Fitting a nanobody to a DUF3291 domain-containing protein

A surface that mixes charged, aromatic and greasy side chains poses a chemical problem: a binder must cover the nonpolar parts without stranding polar groups that give up their water. The site on this DUF3291 domain-containing protein is such a mixture, spread over helices and loops. All structures here are computed, and every effect on binding comes from calculation rather than experiment.

The target sequence: MTEHHLAQVNIGRIVAPLDSPELADFVAQQPEINALADRSPGFVWRMVDDGGADATGLRPDGNDALLLINCSVWESVEALRNFTYHSDHLRVLSRRREWFRRMAEAHQAMWWIPAGHRPTVAEAMERVALLREHGPGPEAFTFRDPYPVPAPAPAVRL

The starting nanobody: EVQLVESGGGLVRAGGSLRLSCAASLRSPGDTIISMGWFRQDPGKEREFVAAISWFSGSTSYPDSVKGRFTISKDNARNAVYLQMNNLKPEDTAVYYCAVAVEEEGEEDPTLYWGQGTQVTVSS

Predicted complex (target, then binder):
């Protein structure tokens, strides 16, 4: 029984409004990419807009229409890594620069949550802020610098 | 720049086999391969995912259209990936592109690099 799940957030700045021709292929691919995640081993949950089917209506800053947020929950770092880099998701990743600007600040973070917990936009943005201020650590980390699942208290063994 | 060298394409009859090879040359010792894979493309269409392999864990991924017929493998020492294609069908005809995802020093997002492509033609 898994006591913790991995939360992940990524923030992206789109090159044009979401309803523009420049973003049409990105928007059109969301159902297929979400279906891929749904059938990926270790997938738990994704954040969606209220009343929506995907994350494209979510904004970390309601005054910035070009800044998108995507948050999901996985059973492990390896499950998320396999979906992100070792699946048909590579097709979307290969076109990333057609849709998203390069960001100078950290824009992806991972952290462990209790099983059953669902992150909010505010919680996810707090984790991005921790990563930006302090770099990777047990509270917010990256694929490059992963941190292990917290040990169950009080049963620390081996 | 990261360079990819593909080989092994050609003409084969339906039901036949081909083995594609791809080797990556990284531009800097600080850069790390995280994934390699294969895509294919018919003229006028988007590239279609064919296979990928995790560079460290060895986990593989395939779409249903090739699962059971194609096998991806790797050689970490040579920075190389291979695609064994069995029971080839005319619909497998395409240009096959090697892809590598590289974590570059100082960059948060990996960069995806493409090979020049190798033609695979499957005759009926």
């Amino acid at each position: 029984m898994t006591e913790h799940h991995l939360a992940q957030v990524n923030i992206g700045r789109i090159v044009a409004p979401l309803d523009s021709p420049e973003l049409a292929d990105f928007v059109a691919q969301q159902p297929e990419i979400n279906a891929l995640a749904d059938r990926s081993p270790g997938f738990v949950w994704r954040m969606v807009d209220d009343g929506g089917a995907d994350a494209t209506g979510l904004r970390p800053d309601g005054n910035d229409a070009l800044l998108l947020i995507n948050c999901s929950v996985w059973e492990s770092v390896e499950a998320l890594r396999n979906f992100t880099y070792h699946s048909d998701h590579l097709r979307v990743l290969s076109r990333r620069r057609e849709w998203f600007r390069r960001m100078a600040e950290a824009h992806q973070a991972m952290w462990w949550i209790p099983a059953g917990h669902r992150p909010t936009v505010a919680e996810a943005m707090e984790r991005v802020a921790l990563l930006r201020e302090h770099g990777p650590g047990p509270e917010a980390f990256t694929f490059r610098d992963p941190y292990p699942v917290p040990a169950p208290a009080p049963a620390v063994r081996l | 720049e990261v360079q990819l060298v593909e080989s092994g394409g050609g003409l084969v009859r339906a039901g036949g086999s081909l083995r594609l090879s791809c080797a990556a040359s990284l531009r800097s010792p600080g850069d790390t391969i995280i994934s390699m894979g294969w895509f294919r493309q018919d003229p006028g269409k988007e590239r279609e995912f064919v296979a990928a392999i995790s560079w460290f864990s060895g986990s593989t991924s395939y779409p249903d259209s090739v699962k059971g017929r194609f096998t991806i493998s790797k050689d970490n020492a040579r920075n190389a990936v291979y695609l064994q294609m069995n029971n080839l069908k005319p619909e497998d005809t395409a240009v096959y592109y090697c892809a590598v995802a590289v974590e570059e020093e100082g960059e948060e997002d990996p960069t995806l690099y493409w090979g020049q492509g190798t033609q695979v033609t499957v005759s009926s």

Numbering runs sequentially along each chain, not by an antibody scheme. Each step swaps residues in the incumbent, the best binder up to that point. The CDRs are the nanobody's three variable loops.

The first step makes the swaps Ile34Phe in CDR1 and Ser54Lys in CDR2. Ile34 rests against the target's Tyr85, and Ser54 touches and hydrogen-bonds to its His86. What does this do to predicted affinity? It reduces it sharply, and the starting design stays. No reliable binding arrangement emerges. Both replacements are bulkier, so crowding is plausible, but neither can be singled out.

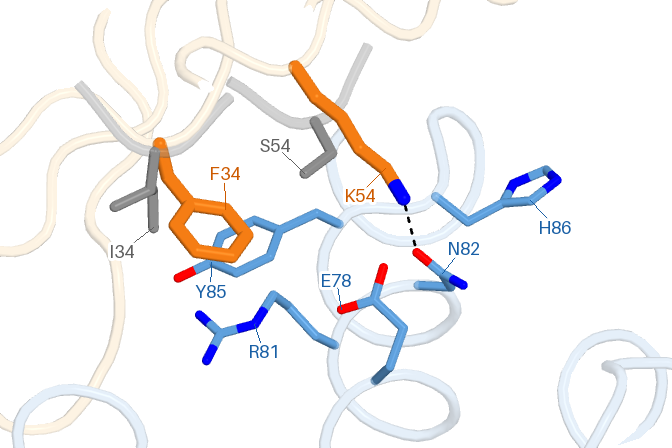
Ile34Phe and Ser54Lys near Tyr85 and His86, with old side chains gray, new ones orange and target residues blue. In every panel, a dashed line is a polar contact in that particular model; the discussion ignores those that don't recur across predictions.

In CDR3, Glu103 forms a salt bridge with the target's Arg144, while Glu107 pairs with its Arg102 and bonds to Arg144 through the backbone. Would Glu103Gln with Glu107Trp likely compromise the binder's hold? Yes, the predicted hold weakens, and both are dropped. Gln103 only grazes Arg144, and Trp107 leans on Arg102. Losing both charge pairs is the likely cost.

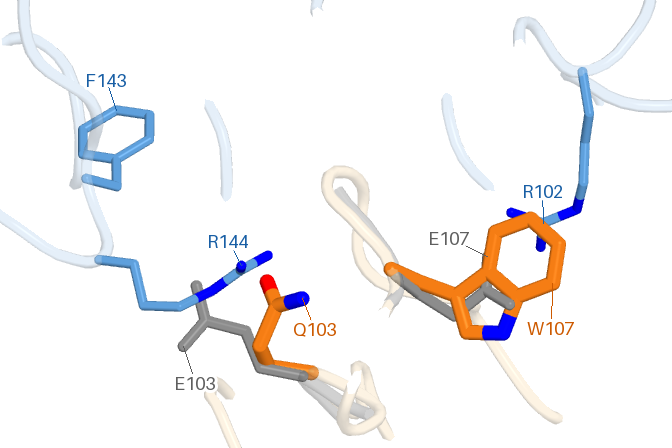
Glu103Gln and Glu107Trp near the target's Arg102 and Arg144.

Also in CDR3, Glu104 makes a backbone hydrogen bond to the target's Arg144, and Leu112 touches its Ser94. Do Glu104Val and Leu112Phe make a better binder? Yes, by prediction, and both enter the incumbent. Val104 hardly meets Arg144, but Phe112 reaches the target's Leu90 as well as Ser94. Extra nonpolar contact may explain the gain, though the swaps are not tested separately.

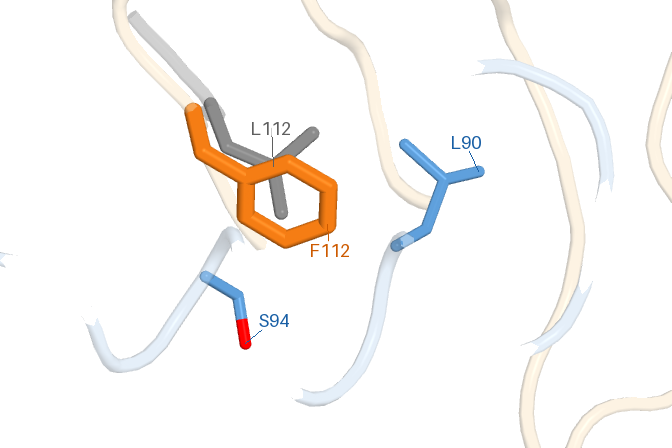
Leu112Phe beside the target's Leu90 and Ser94.

CDR3's Glu108 lies along the target's Ala106 to Gln108, hydrogen-bonding to the backbone there and to His107. Asp109 touches the target's Arg96, pairs with Arg97 and bonds to His107 and Gln108. Are Glu108Asn and Asp109Gln a gain, loss or wash? A large predicted loss, so neither stays. The amides find some hydrogen bonds, including to the target's Glu105 backbone and Arg96, but the salt bridge and the bonds to Gln108 vanish. This network seems to depend on acids of the original lengths.

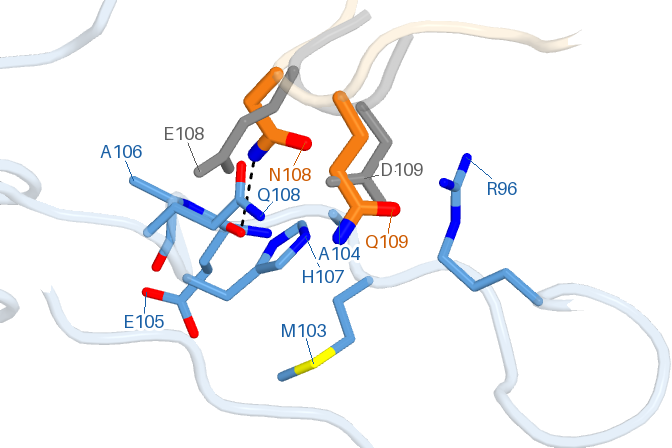
Glu108Asn and Asp109Gln near the target's Arg96, His107 and Gln108.

Ile53 in CDR2 only brushes the target's His86, while Phe112 covers its Leu90 and Ser94. How do Ile53Thr and Phe112Ile affect modelled affinity? They raise it, and both are carried forward. Thr53 remains peripheral, whereas Ile112 adds the target's Leu93 to its contacts. A branched side chain may fit this helix better than a flat ring, although Thr53 could also contribute.

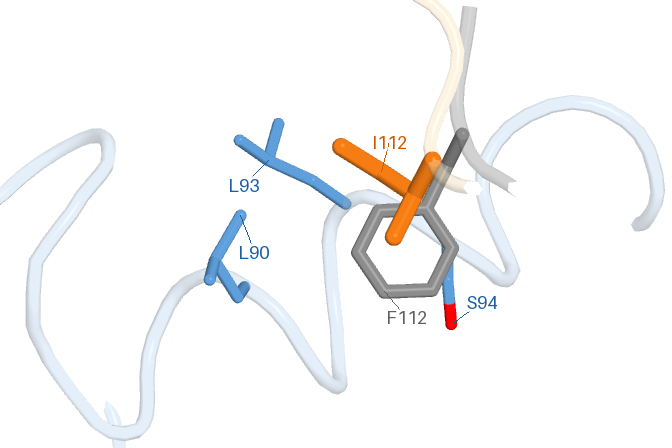
Phe112Ile against the target's Leu90, Leu93 and Ser94.

Ile34 still sits on the target's Tyr85, and CDR2's Ser57 now just skims its Glu78. Would Ile34Val with Ser57Ala loosen the hold? Probably not; the computed hold is about the same, and the incumbent stays. Val34 keeps Tyr85, and Ala57 has no lasting partner. The binder shifts, with its Ser35 trading the target's Tyr85 and His86 for His89, so new contacts may offset lost ones.

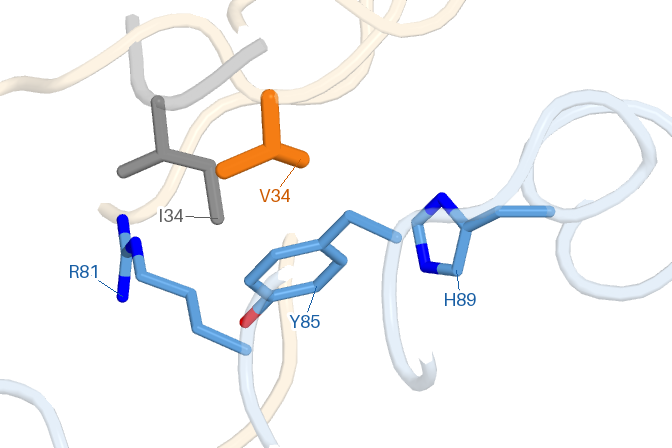
Ile34Val near the target's Tyr85 and His89.

In CDR3, Asp109 lies against the target's Arg96 and His107 and hydrogen-bonds to His107 and Gln108, while Thr111 scarcely reaches Arg96. Do Asp109Gly and Thr111Ser improve the binder? No, it is predicted to be worse, and both are discarded. Each new residue only grazes Arg96, and the binder's Glu108 loses a bond to the target's backbone. Removing the aspartate side chain probably undermines its neighbor too.

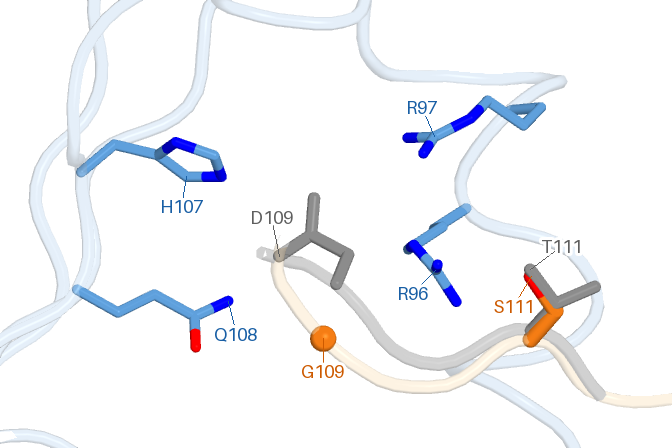
Asp109Gly and Thr111Ser near the target's Arg96, His107 and Gln108.

Ser54 touches the target's His86, and the backbone of Glu107 bonds to its Arg144. Gain, loss or wash for Ser54Arg with Glu107Asn? A heavy predicted loss, leaving the incumbent in place. The complex cannot be modelled with confidence, so contacts offer no explanation. A long cation at 54 again accompanies a steep drop, but again with a second swap.

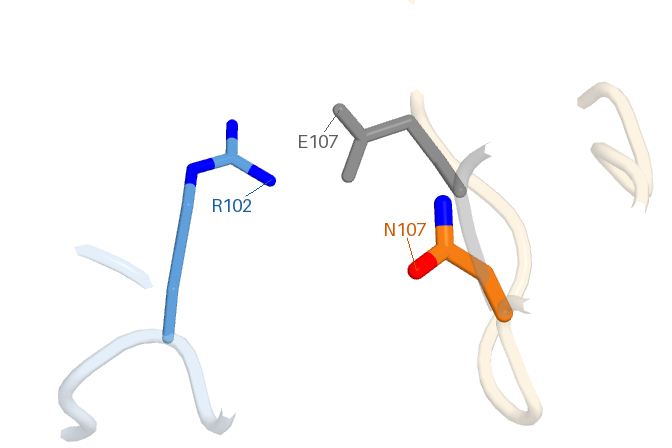
Glu107Asn near the target's Arg102.

In this incumbent, Glu103 makes only glancing contact with the target's Arg144. What does Glu103Gln alone do to predicted affinity? It reduces it, and the glutamate stays. Gln103 brushes the target's Tyr85 and Arg144, and the binder shifts, pulling its Ser35 off Tyr85 and His86. The charge may help position the binder even without a steady salt bridge.

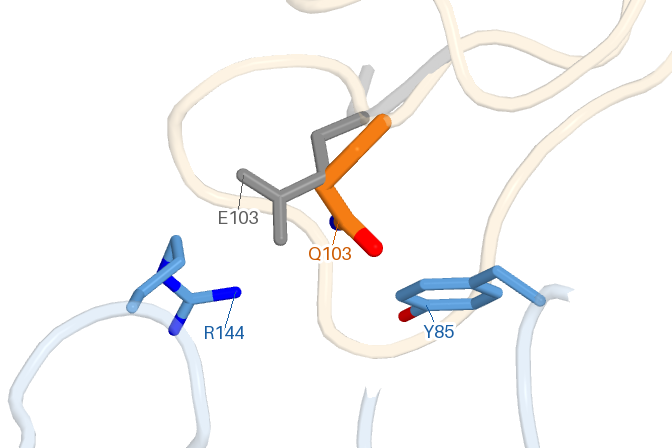
Glu103Gln near the target's Tyr85 and Arg144.

In CDR2, Thr53 skims the target's His86, and Ser61 hydrogen-bonds to that residue's backbone. Would Thr53Tyr with Ser61Thr compromise the hold? Unlikely; the modelled hold hardly changes, and neither is adopted. Tyr53 stays marginal, while Thr61 keeps the bond and also nestles against His86. The binder's Arg47 and Phe49 gain contacts with the target's Arg91 and His86 respectively, apparently to little net effect.

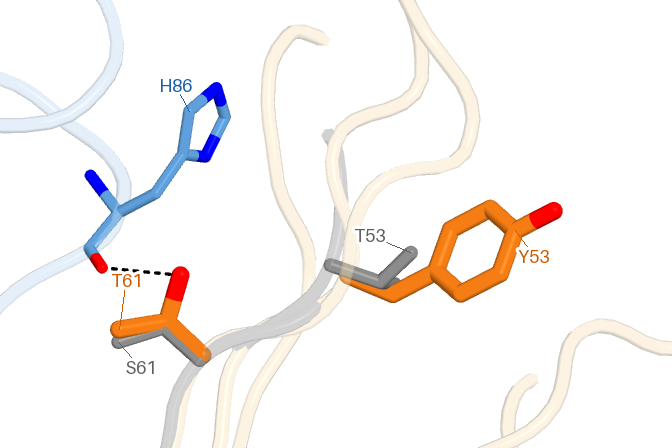
Thr53Tyr and Ser61Thr around the target's His86.

Ser54 still rests against the target's His86. Does Ser54Asn make a better binder? No, it is about equal by prediction, so serine remains. Asn54 hydrogen-bonds to the target's Glu78 and His86, while the binder's Asp109 loses its packing with the target's His107. New hydrogen bonds may merely repay the cost of shedding water.

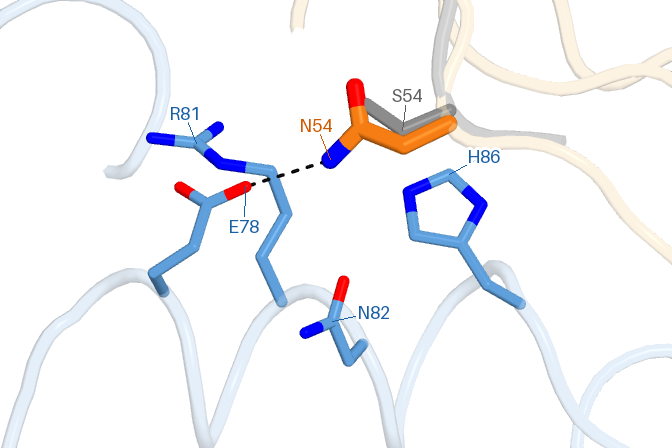
Ser54Asn near the target's Glu78 and His86.

Glu108 bonds to the target's His107 and the backbone of His107 and Gln108, and Ile112 covers its Leu90, Leu93 and Ser94. Are Glu108Arg and Ile112Met a gain, loss or wash? A large computed loss, and both are rejected. Arg108 gives up those bonds for one to the target's Ala104 backbone, and Met112 misses Leu93. Reversing charge near the target's arginines probably hurts, but the poorer nonpolar fit may share the blame.

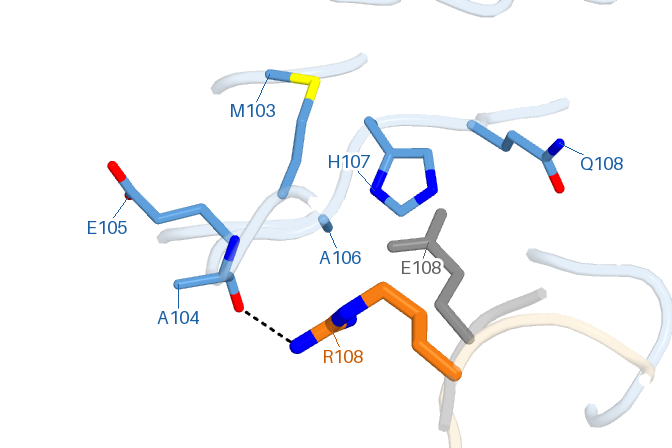
Glu108Arg beside the target's Ala104 to Gln108.

CDR1's Ser35 sits against the target's Tyr85, hydrogen-bonding to its backbone and to His86. What does Ser35Phe do to predicted affinity? It cuts it severely, so serine stays. Phe35 touches the target's Tyr85 and Leu90 but makes neither bond, and the binder's Glu46 loses a salt bridge to the target's Arg95. This spot seems to need a small hydroxyl side chain more than added greasy surface.

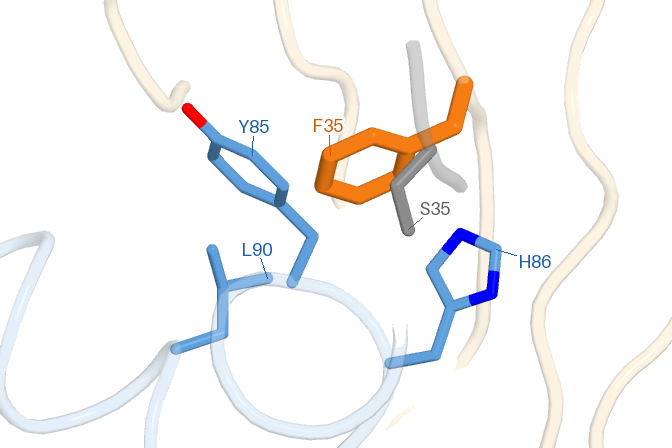
Ser35Phe near the target's Tyr85, His86 and Leu90.

Ser61 hydrogen-bonds to the backbone of the target's His86. Would Ser61Phe compromise the hold? Unlikely; the hold is predicted to tighten, and Phe61 joins the incumbent. The bond goes, but the ring lies against the target's Asn82 and His86. The binder's Arg47 and Phe49 also gain contacts, yet these appeared with Thr61 without benefit, so the ring's own packing is the likelier cause.

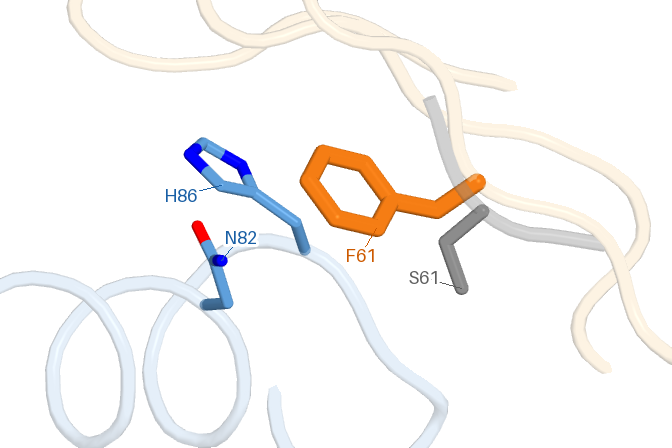
Ser61Phe against the target's Asn82 and His86.

Ser35 bonds to the target's Tyr85 and His86, while CDR3's Pro110 touches Tyr85 and makes a backbone bond to the target's Arg96. Do Ser35Ile and Pro110Asn make a better binder? No, a far worse one by prediction, and neither is kept. No trustworthy complex emerges. Losing the hydroxyl at 35 fits the Ser35Phe result, though losing proline's stiffness could matter too.

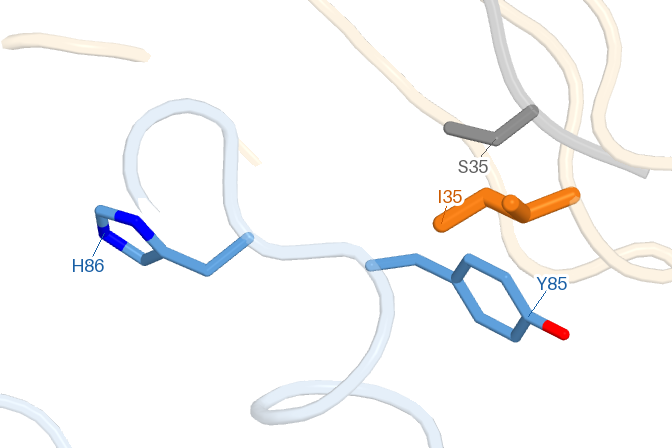
Ser35Ile near the target's Tyr85 and His86.

Ile34 contacts the target's Tyr85, and CDR3's Ala101 just reaches its Leu90. Gain, loss or wash for Ile34Phe with Ala101Trp? A steep predicted loss, so the incumbent stands. Trp101 spreads over the target's Tyr85, Leu90 and Leu93, but Phe34 has no stable partner and the binder's Ser35 loses Tyr85. The added bulk probably displaces contacts worth more than those it makes.

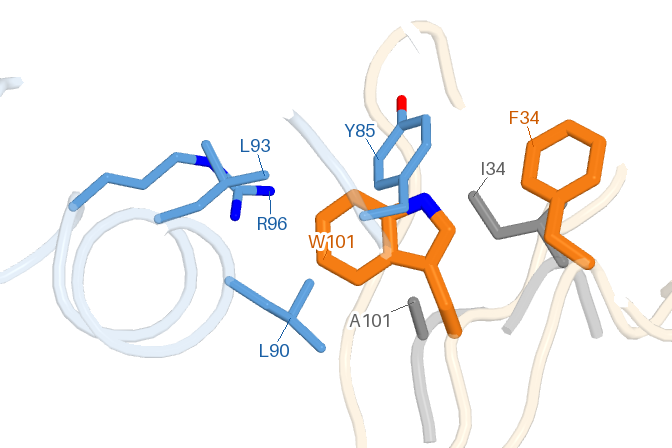
Ile34Phe and Ala101Trp near the target's Tyr85, Leu90 and Leu93.

Phe61 covers the target's Asn82 and His86. What does Phe61Asp do to modelled affinity? It lowers it greatly, and the ring stays. Asp61 only skims the target's His86 and Ser87, and the binder's Arg47, Phe49 and Trp114 each lose an interaction. Beyond the missing ring, an unpaired charge here is probably costly.

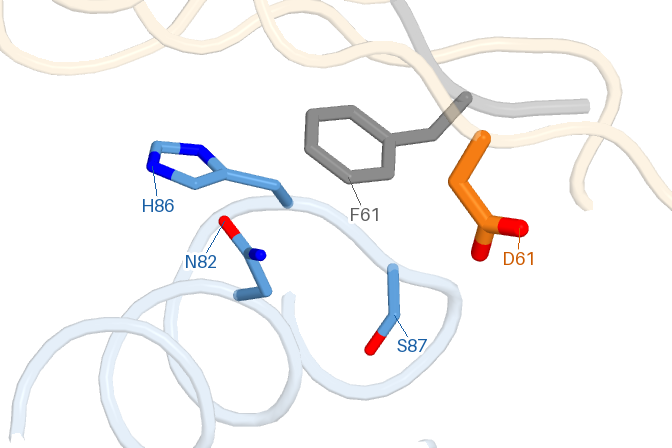
Phe61Asp near the target's Asn82, His86 and Ser87.

Phe61 again starts against the target's Asn82 and His86, while Val104 hardly meets its Arg144. Would Phe61Thr with Val104Trp compromise the hold? Yes, it is expected to weaken, and both are dropped. Thr61 merely brushes His86, and Trp104 finds no consistent contact. Lost ring packing is the simplest reading, though the tryptophan's share is unknown.

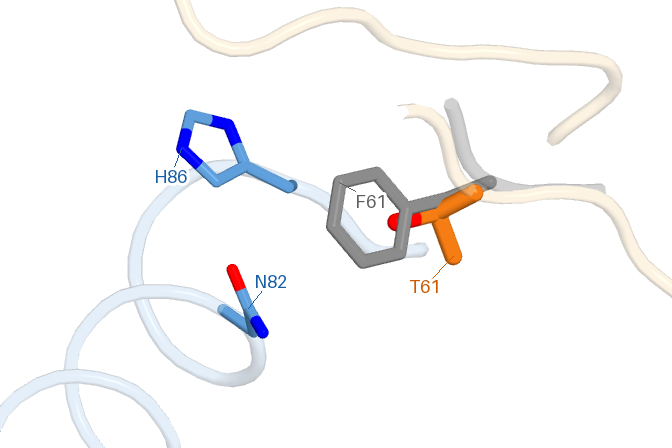
Phe61Thr near the target's Asn82 and His86.

The best design overall carries Ile53Thr, Ser61Phe, Glu104Val and Leu112Ile. It is predicted to bind far better than the start, with a confidently modelled interface.

Its sequence: EVQLVESGGGLVRAGGSLRLSCAASLRSPGDTIISMGWFRQDPGKEREFVAATSWFSGSTFYPDSVKGRFTISKDNARNAVYLQMNNLKPEDTAVYYCAVAVEVEGEEDPTIYWGQGTQVTVSS

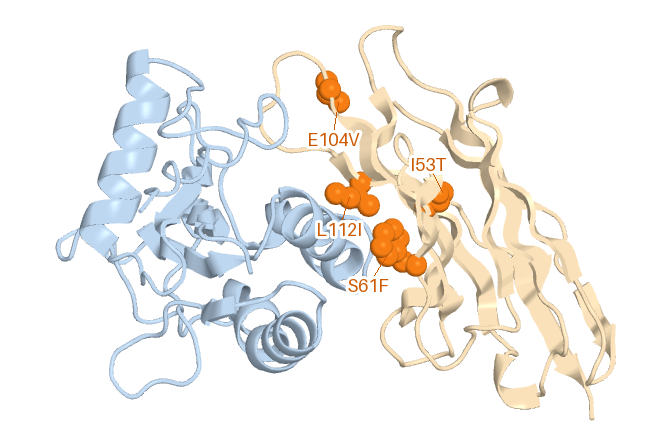
The final complex, with the target pale blue, the binder pale orange and side chains that differ from the start as orange spheres.

Around the target's Tyr85 and His86, the predictions favor a small hydrogen-bonding serine at binder position 35, a modest aliphatic residue at 34, serine or asparagine at 54, and proline retained at 110. They favor phenylalanine at 61 to cover the target's Asn82 and His86, and isoleucine at 112 against its Leu90, Leu93 and Ser94.

They also favor an acidic CDR3, with Glu103 and Glu107 facing the target's Arg144 and Arg102, Glu108 bonding to its His107 and Gln108, and Asp109 pairing with its Arg96 and Arg97. They weigh against removing those charges, placing a ring at 35 or putting an acid at 61. On the weaker evidence of paired swaps, they also discourage bulky rings at 34 and 101 and long cations at 54.